Nanobody variants against thymidylate kinase from Silvanigrellales

The surface this nanobody covers on Silvanigrellales thymidylate kinase is mostly helical, with hydrophobic side chains set among lysines, glutamates and glutamines. In the starting design, CDR1 meets a loop lysine, CDR2 lies along a helix, and CDR3 reaches across several neighboring segments. All structures and binding changes described here are computed predictions, not observations.

Target sequence: MAFIVFEGGEGAGKTTQLEFLHKALKKQGKICLLTREPGGTPFAEQIRSLFKQVDPSIESPLPLTELLLVSASRAQHVAKVIQPELGEKKIILCDRFLDSTYVYQSILGKIPKQTIDKISHIFLEDLVPDLTFIFSADLDIALQRMAKEKKRTLDRMDSQEKEIHQVIKEGYTKIYQERYTYPNGKVPNRVLIDANQSKEQIHMQIKVALEKHLGISI

Starting nanobody: QVQLVESGGGSVQAGGSLRLSCAASGRTSDISIMAWFRQAPGKERENVAVIIFGGDITYYAESVKGRFTISRDNAKNTVYLQMNSLKPEDTAVYYCAAFVPLSAGPLLTSFKSYWGQGTQVTVSS

Here is the predicted structure of the unmutated complex.
Amino acid sequence: MAFIVFEGGEGAGKTTQLEFLHKALKKQGKICLLTREPGGTPFAEQIRSLFKQVDPSIESPLPLTELLLVSASRAQHVAKVIQPELGEKKIILCDRFLDSTYVYQSILGKIPKQTIDKISHIFLEDLVPDLTFIFSADLDIALQRMAKEKKRTLDRMDSQEKEIHQVIKEGYTKIYQERYTYPNGKVPNRVLIDANQSKEQIHMQIKVALEKHLGISI
Amino acid sequence: QVQLVESGGGSVQAGGSLRLSCAASGRTSDISIMAWFRQAPGKERENVAVIIFGGDITYYAESVKGRFTISRDNAKNTVYLQMNSLKPEDTAVYYCAAFVPLSAGPLLTSFKSYWGQGTQVTVSS
Repeated sequence: MAFIVFEGGEGAGKTTQLEFLHKALKKQGKICLLTREPGGTPFAEQIRSLFKQVDPSIESPLPLTELLLVSASRAQHVAKVIQPELGEKKIILCDRFLDSTYVYQSILGKIPKQTIDKISHIFLEDLVPDLTFIFSADLDIALQRMAKEKKRTLDRMDSQEKEIHQVIKEGYTKIYQERYTYPNGKVPNRVLIDANQSKEQIHMQIKVALEKHLGISI
Repeated sequence: QVQLVESGGGSVQAGGSLRLSCAASGRTSDISIMAWFRQAPGKERENVAVIIFGGDITYYAESVKGRFTISRDNAKNTVYLQMNSLKPEDTAVYYCAAFVPLSAGPLLTSFKSYWGQGTQVTVSS
């Protein structure tokens, strides 16, 4: 069993690599679950949908409100999916987890890490990912990947969008380099992935890291 | 609303130093990122240095790394750009920018930007 998390900014290639790893594990007869945050249960997906639909007639949520909503989604996801599936000795591949909250709500959103940890400890207890992949891609490569997904050219992205993607990348780098602790004081096993390479080469980095850190061969 | 006022620009010989200041006023408590940009004649505006208040993260364009330092004074709501070992290629109008989070979601990707009027830096050979 293993709890494996994929982290990184938009356009870093996480989704492709999650799918590659999921397929590789299934071909080896491993029982694995692909999931995501916010979301991951029917109820948690409804919480996720609150973030996707902007209604200008409704006030914007405060940063604390956003933290509480994403924490509620995570609490439901942990209790109904992650913990039970780990108890059944399955492999869980999760697209985003607590490191996303450290980047988006703390580093970018200015909420103190201590506040996130106090809230998160209530429902995480001793849960820590066995392995976290932090995807790092150069700005130009990430923007090109996002442009293909959104079917628009890079020249339509303003300088603010480019700068925000760089800020997110720097935020994940800080978490990795400074070995951010989980609420229980443990440091998750984080691996920095060079996402500038081809999708086949990135998959090889993941394969090597799984063997080295978890003893999982694919 | 946030207002930004740059100061400290001017003319200097190659190899010299200048220190730019950006004083922020108004609703400054909402600012999460401040940055310096520059625009040389006939070129696009480019990022020079960034400071992210959450975590005190700084980063720089490759062309200025090792020569420029961004810093802040929280008590004065002021951000500085110390520019050392100046080159003629550093000649540009330098702009201070501040970014306030606007996103309504756990994956904040939208910011309101505020810009100063710019200060001229001229480096003669």

Numbering is sequential along each chain, rather than by an antibody scheme. Every swap is in the binder, and each variant is compared with the parent sequence, meaning the best design up to that point.

Variant 1. G to K at position 105 and P to F at position 106 alter CDR3. The glycine backbone hydrogen-bonds to target E66, while the proline rests on target P38, F51 and V70 and makes a backbone bond to target Q105. The variant scores below the parent sequence and is set aside. Both hydrogen bonds disappear, the lysine only grazes the target, and the phenylalanine retains P38 and F51. The larger side chains may keep the backbone from settling close.

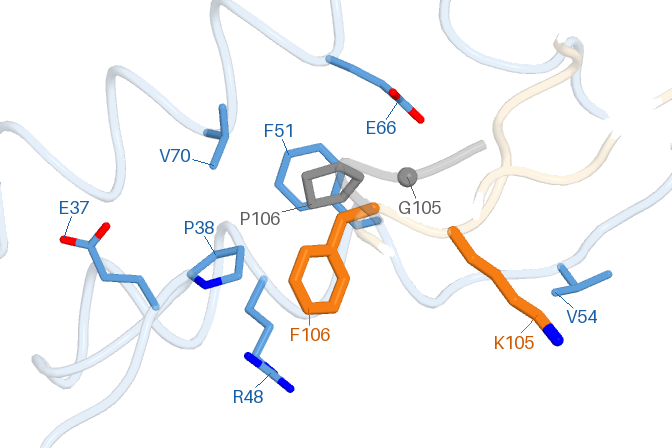
G105K and P106F near target P38, F51, E66 and V70, with old side chains gray, new ones orange and target residues blue. These views use one predicted model apiece and draw its polar contacts as dashes; only those that persist from model to model count as bonds in the text.

Variant 2. I to Q at position 33 in CDR1 accompanies G to K at position 54 in CDR2. The isoleucine leans on target V167, and the glycine brushes target S106 and I107. The pair is predicted to destabilize the complex greatly and is dropped. No reliable pose emerges, so any reason is tentative: glutamine puts a polar group against valine, and lysine may not fit where glycine sits.

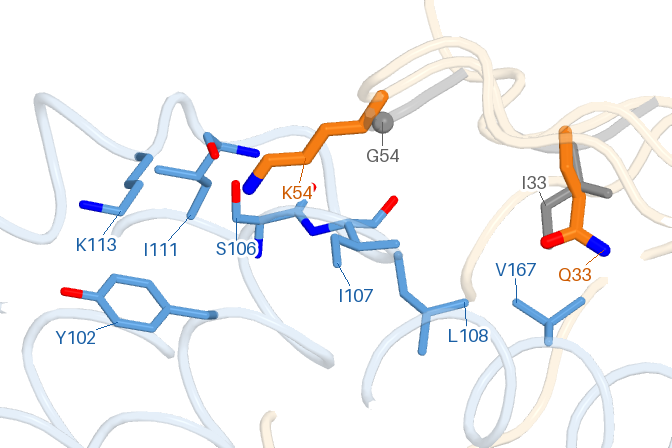
I33Q and G54K laid onto the parent's pose, near target S106, I107 and V167.

Variant 3. In CDR3, F to Y at position 99 changes a contact with target Q160, and L to D at position 107 changes one with target R96 and Y104. This variant scores far above the parent sequence and replaces it. The new side chains make only faint contacts, tyrosine with target Q160 and E163, aspartate with target R48 and K52. The loop shifts, however: binder P106 leaves target P38 and F51 for R96 and Y104, binder A104 gains a backbone bond to target Q105, and binder G105 loses its bond to target E66. This reseating may explain the gain, though neither swap can be credited alone.

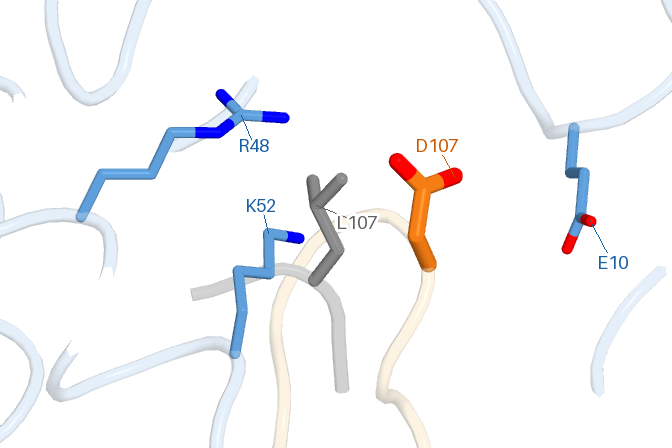
L107D near target E10, R48 and K52, with the old binder laid onto the new pose.

Variant 4. CDR2 takes G to W at position 55 and Y to W at position 59. The glycine backbone bonds to target K174; the tyrosine hydrogen-bonds to target E163 and lies across Q166, V167 and E170. The result scores far below the parent sequence, which stays. The model cannot place this binder with confidence. Tryptophan lacks the tyrosine hydroxyl, and the added rings may be too bulky against this helix.

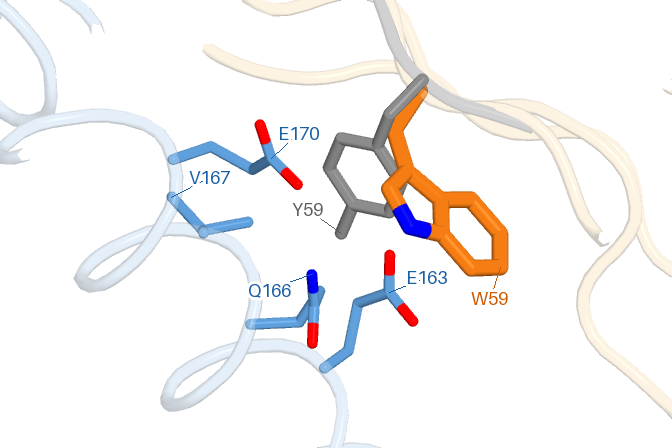
Y59W laid onto the parent's pose, beside target E163, Q166, V167 and E170.

Variant 5. I to E at position 52 in CDR2 comes with F to Y at position 111 in CDR3. The isoleucine covers target I107 and V167; the phenylalanine covers target L108 and I164, with a backbone bond to Q160. A large destabilization of the complex is predicted, and neither swap is kept. There is no dependable pose to inspect, but both swaps bring polar groups to hydrophobic surface, where shedding water is probably costly.

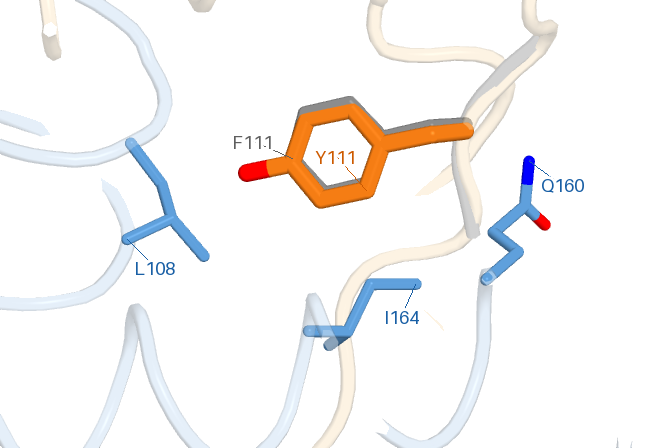
F111Y laid onto the parent's pose, near target L108, Q160 and I164.

Variant 6. S to R at position 103 and G to S at position 105 replace CDR3 residues that only skim target E66 and Y104, respectively. The swaps are predicted to stabilize the complex, giving a new parent sequence. The arginine forms a salt bridge with target E66, lies against P61 and bonds to the F51 backbone. The serine touches target F51 and hydrogen-bonds to E66, and binder A104 now meets target L108. A long cation and a small hydroxyl appear well matched to this acidic spot.

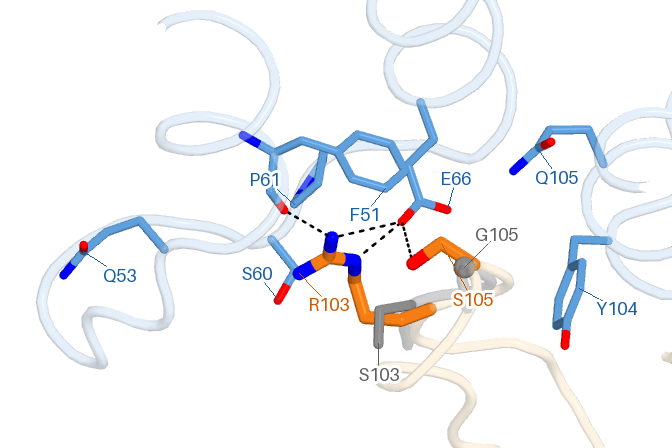
S103R and G105S near target F51, P61 and E66.

Variant 7. G to E at position 54 is paired with I to Q at position 57, both in CDR2. The glycine lightly touches target S106 and I107, and the isoleucine spans target I107, E170 and K174. The variant falls far below the parent sequence in score and is discarded. Glutamate does press against S106 and I107, but glutamine keeps only K174, and binder G55 loses its backbone bond to that lysine. Minor CDR3 gains apparently cannot offset a disturbed CDR2.

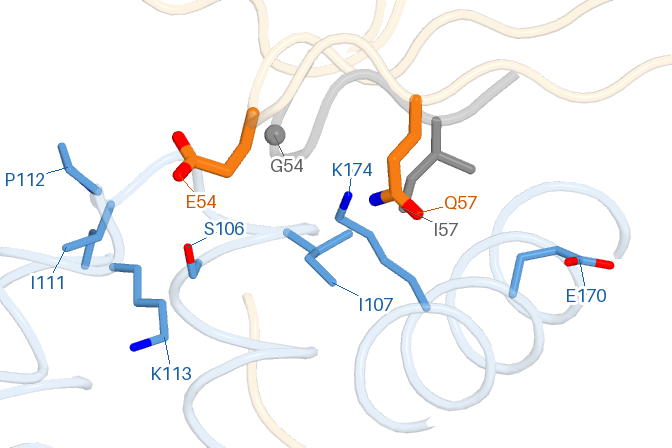
G54E and I57Q near target S106, I107, E170 and K174.

Variant 8. CDR3 receives L to G at position 102 and R to F at position 103. The leucine grazes target P61, while the arginine engages target F51, P61 and E66. This pair scores below the parent sequence and goes no further. The glycine makes little contact, and the phenylalanine lies on target V54, S60 and P61 without the salt bridge or hydrogen bond, a likely cause of the loss. Binder D107 also trades a salt bridge with target K52 for one with R48.

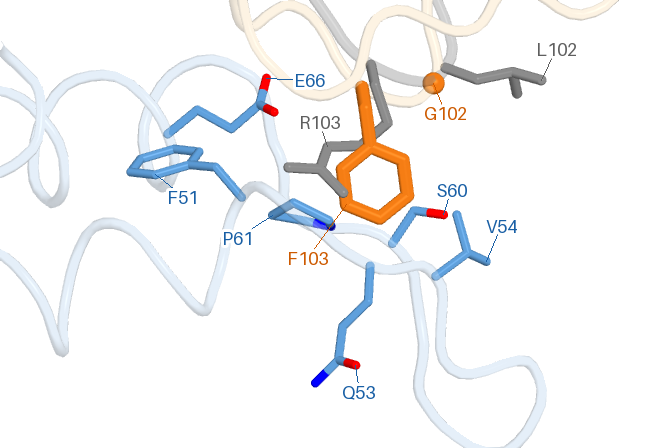
L102G and R103F near target F51, V54, S60, P61 and E66.

Variant 9. I to L at position 33 in CDR1 and I to F at position 57 in CDR2 change the contacts with target V167 and with target I107, E170 and K174, respectively. The complex is predicted to be strongly destabilized, so both isoleucines remain. Leucine only brushes V167 and its neighbors, and phenylalanine holds just E170. Both replacements are hydrophobic, which suggests that shape matters here too.

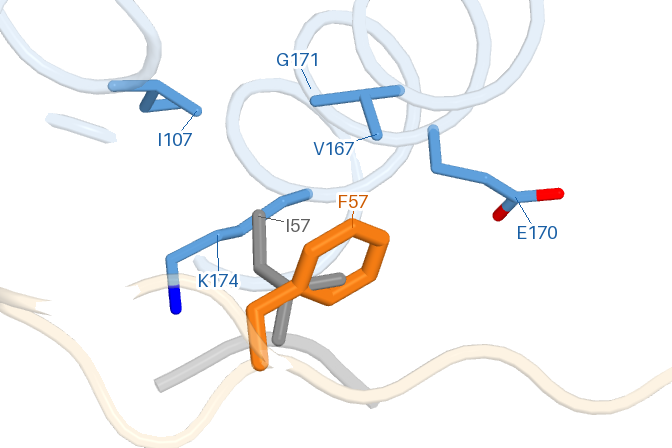
I57F near target I107, E170 and K174.

Variant 10. I to T at position 57 in CDR2 joins L to V at position 102 in CDR3. Again, the isoleucine spans target I107, E170 and K174, and the leucine is barely in reach of target P61. The score lands far below that of the parent sequence, which is retained. Threonine makes only glancing contact with E170 and K174, while valine stays peripheral. Lost packing at 57 is the likelier cause, since threonine keeps the branching but is shorter and more polar.

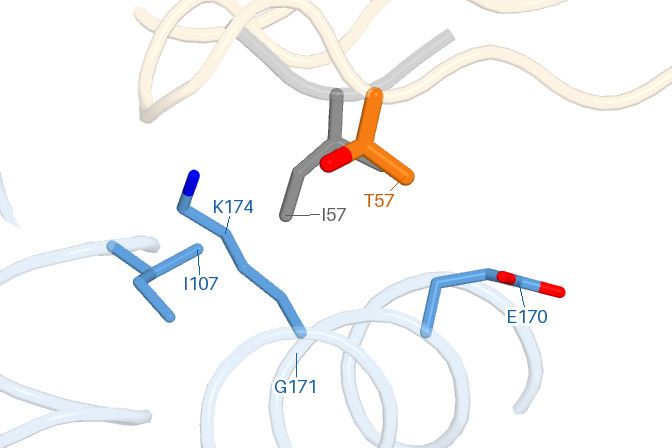
I57T beside target I107, E170 and K174.

Variant 11. T to W at position 109 and S to R at position 113 replace CDR3 residues that rest on target I164 and skim target Q160, respectively. The variant scores about level with the parent sequence and is not adopted. Tryptophan spreads over target Y104, E161, I164, H165 and I168, and arginine gains a salt bridge with target E163 and a hydrogen bond to S159. The contacts do not explain why this brings no benefit.

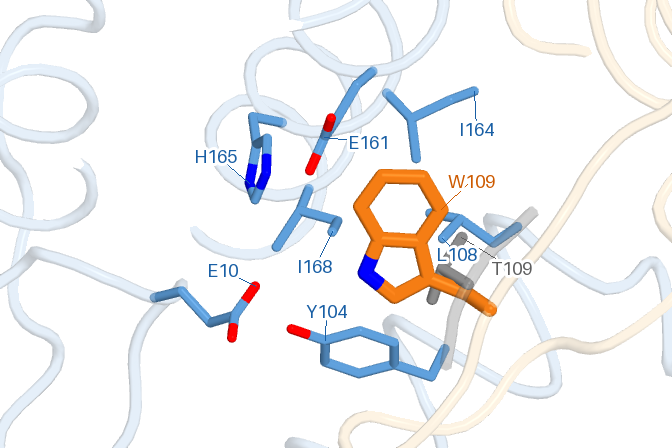
T109W near target Y104, E161, I164, H165 and I168.

Variant 12. A to L at position 104 and D to G at position 107 are both in CDR3. The alanine touches target L108 and bonds through its backbone to target E66 and Q105. The aspartate now forms a salt bridge with target K52 but sits near the like-charged E10. Scoring above the parent sequence, this variant takes its place. Leucine preserves the alanine's contacts and reaches target P63, while the glycine backbone bonds to E10. Binder F53 also meets target K110, and binder R103 bonds to the target Q53 backbone. Fuller packing and relief of repulsion plausibly outweigh the lost salt bridge.

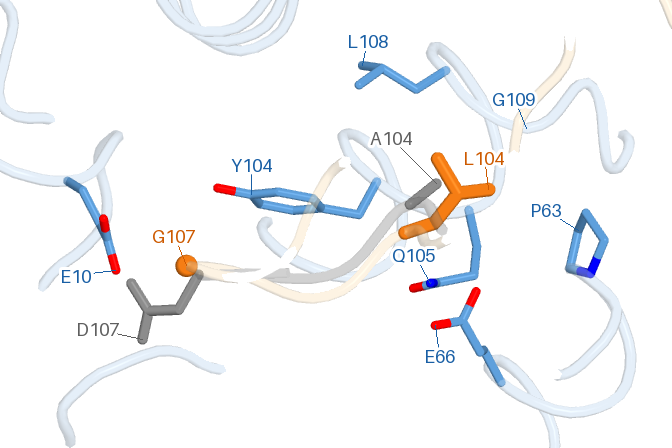
A104L and D107G near target E10, P63, E66, Q105 and L108.

Variant 13. G to I at position 55 in CDR2 is combined with K to I at position 112 in CDR3. The glycine backbone bonds to target K174, and the lysine has no consistent partner. The prediction is a sharply destabilized complex, and the swaps are left behind. I55 lies against target I107 and K174 without the hydrogen bond, I112 hardly reaches target Q160, and binder F53 leaves target K110. The CDR2 turn may depend on a backbone shape that glycine adopts easily.

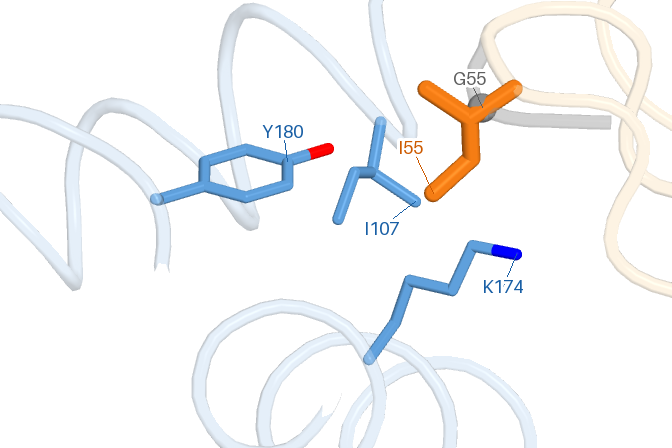
G55I near target I107, K174 and Y180.

Variant 14. I to F at position 52 in CDR2 comes with L to Y at position 108 in CDR3. The isoleucine sits on target I107 and V167, the leucine on target K52 and V54. The variant scores far below the parent sequence and is not taken forward. Tyrosine lies on target F51 and K52, and phenylalanine keeps only V167. Binder I33 and Y59 lose target V167, and binder I57 loses target E170, as though the ring at 52 props its neighbors off the helix.

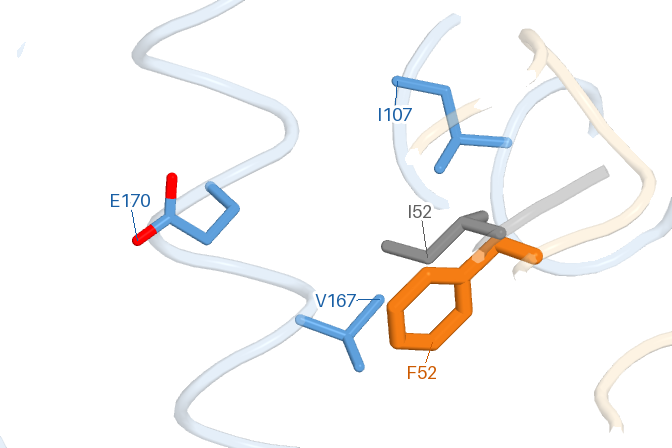
I52F near target I107, V167 and E170.

Variant 15. D to W at position 30 in CDR1 is tested alongside L to Y at position 108. The aspartate grazes target K110, and the leucine contacts target K52 and V54. Predicted stability is essentially unchanged, and the parent sequence stands. Tryptophan still only grazes K110, and tyrosine retains K52. Binder R103 loses its bonds to target F51 and E66, and binder P106 its bond to target K52, at no evident cost. Tolerance of tyrosine here points to position 52 as the main problem in variant 14.

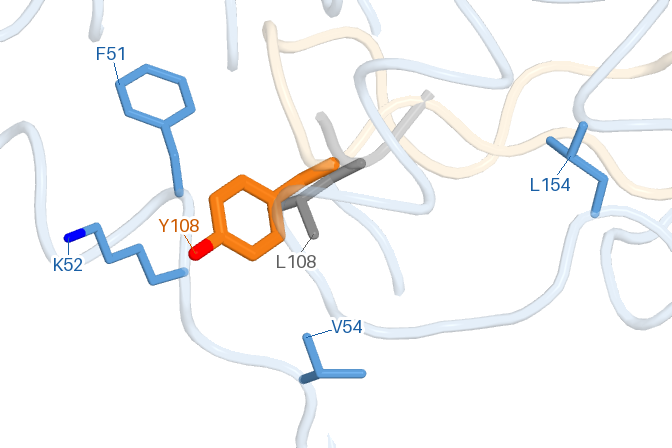
L108Y near target F51, K52 and V54.

Variant 16. Y to N at position 99 and R to E at position 103 alter CDR3. The tyrosine lightly touches target Q160 and E163; the arginine pairs with target E66, rests on P61 and bonds to the F51 and Q53 backbones. The swaps are predicted to destabilize the complex severely and are rejected. No trustworthy pose results. Glutamate would probably repel E66, and removing the ring at 99 may also unsettle the loop.

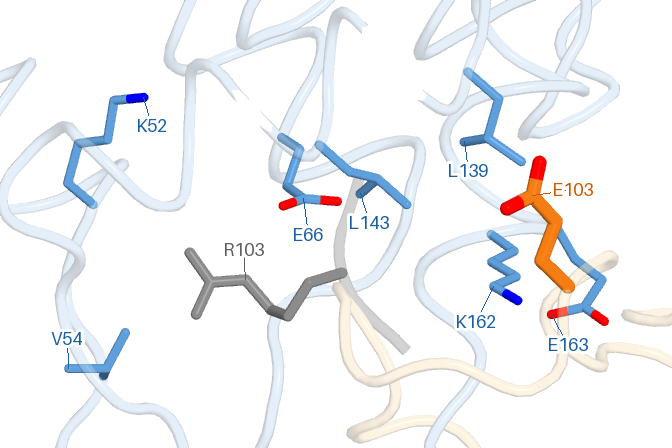
R103E laid onto the parent's pose, with target K52, V54 and E66 among the residues drawn.

Variant 17. S to G at position 32 in CDR1 accompanies I to T at position 57 in CDR2. The serine bonds to the target L108 backbone and touches target K110, and the isoleucine lies on target E170 and K174. The variant scores below the parent sequence and is not kept. Glycine and threonine merely brush K110 and K174, respectively. Binder Y59 gains a hydrogen bond to target E163, seemingly too little to repay the lost contacts.

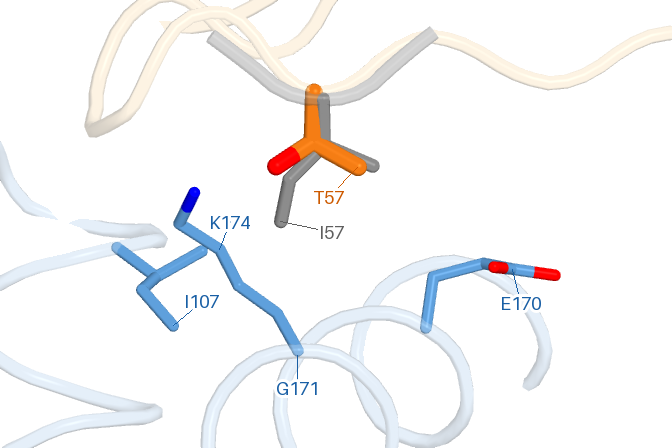
I57T near target I107, E170, G171 and K174.

The best design overall is variant 12, which scores far above the start and has a confidently modelled interface. It carries Y99, R103, L104, S105 and G107, all in CDR3.

Final nanobody: QVQLVESGGGSVQAGGSLRLSCAASGRTSDISIMAWFRQAPGKERENVAVIIFGGDITYYAESVKGRFTISRDNAKNTVYLQMNSLKPEDTAVYYCAAYVPLRLSPGLTSFKSYWGQGTQVTVSS

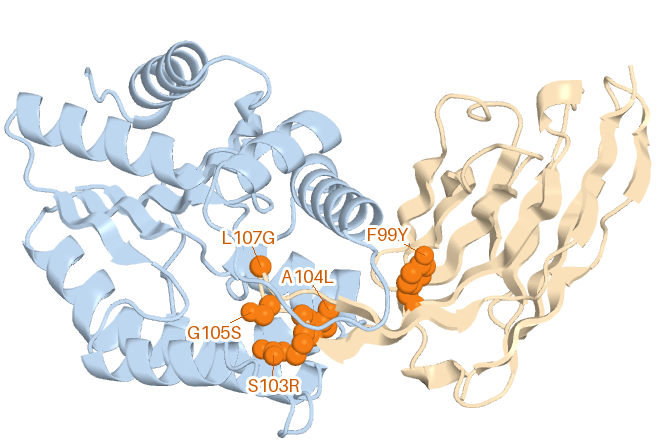
The final complex, with the target pale blue, the binder pale orange and side chains that differ from the start as orange spheres.

Because swaps come in pairs, preferences at single positions are inferences. The predictions favor isoleucine at binder positions 33, 52 and 57 and tyrosine at 59, covering target I107, V167, E170 and K174. They also favor glycine at 54 and 55, and serine at 32, beside the CDR1 backbone bonds to target K110. Every variant that alters these positions scores lower, whether it adds bulk, adds polarity or trims a side chain.

In CDR3, the predictions favor an aromatic residue at 99, arginine at 103 facing target E66, leucine at 104 against target P63 and L108, and a small residue such as serine at 105. Proline at 106 suits target R96 and Y104, glycine at 107 suits target E10, and phenylalanine at 111 suits target L108 and I164. They argue against acidic side chains near target E66 or E10 and against large residues at 105 and 106. Larger side chains at binder positions 30, 108, 109 and 113 appear tolerated but bring no predicted gain.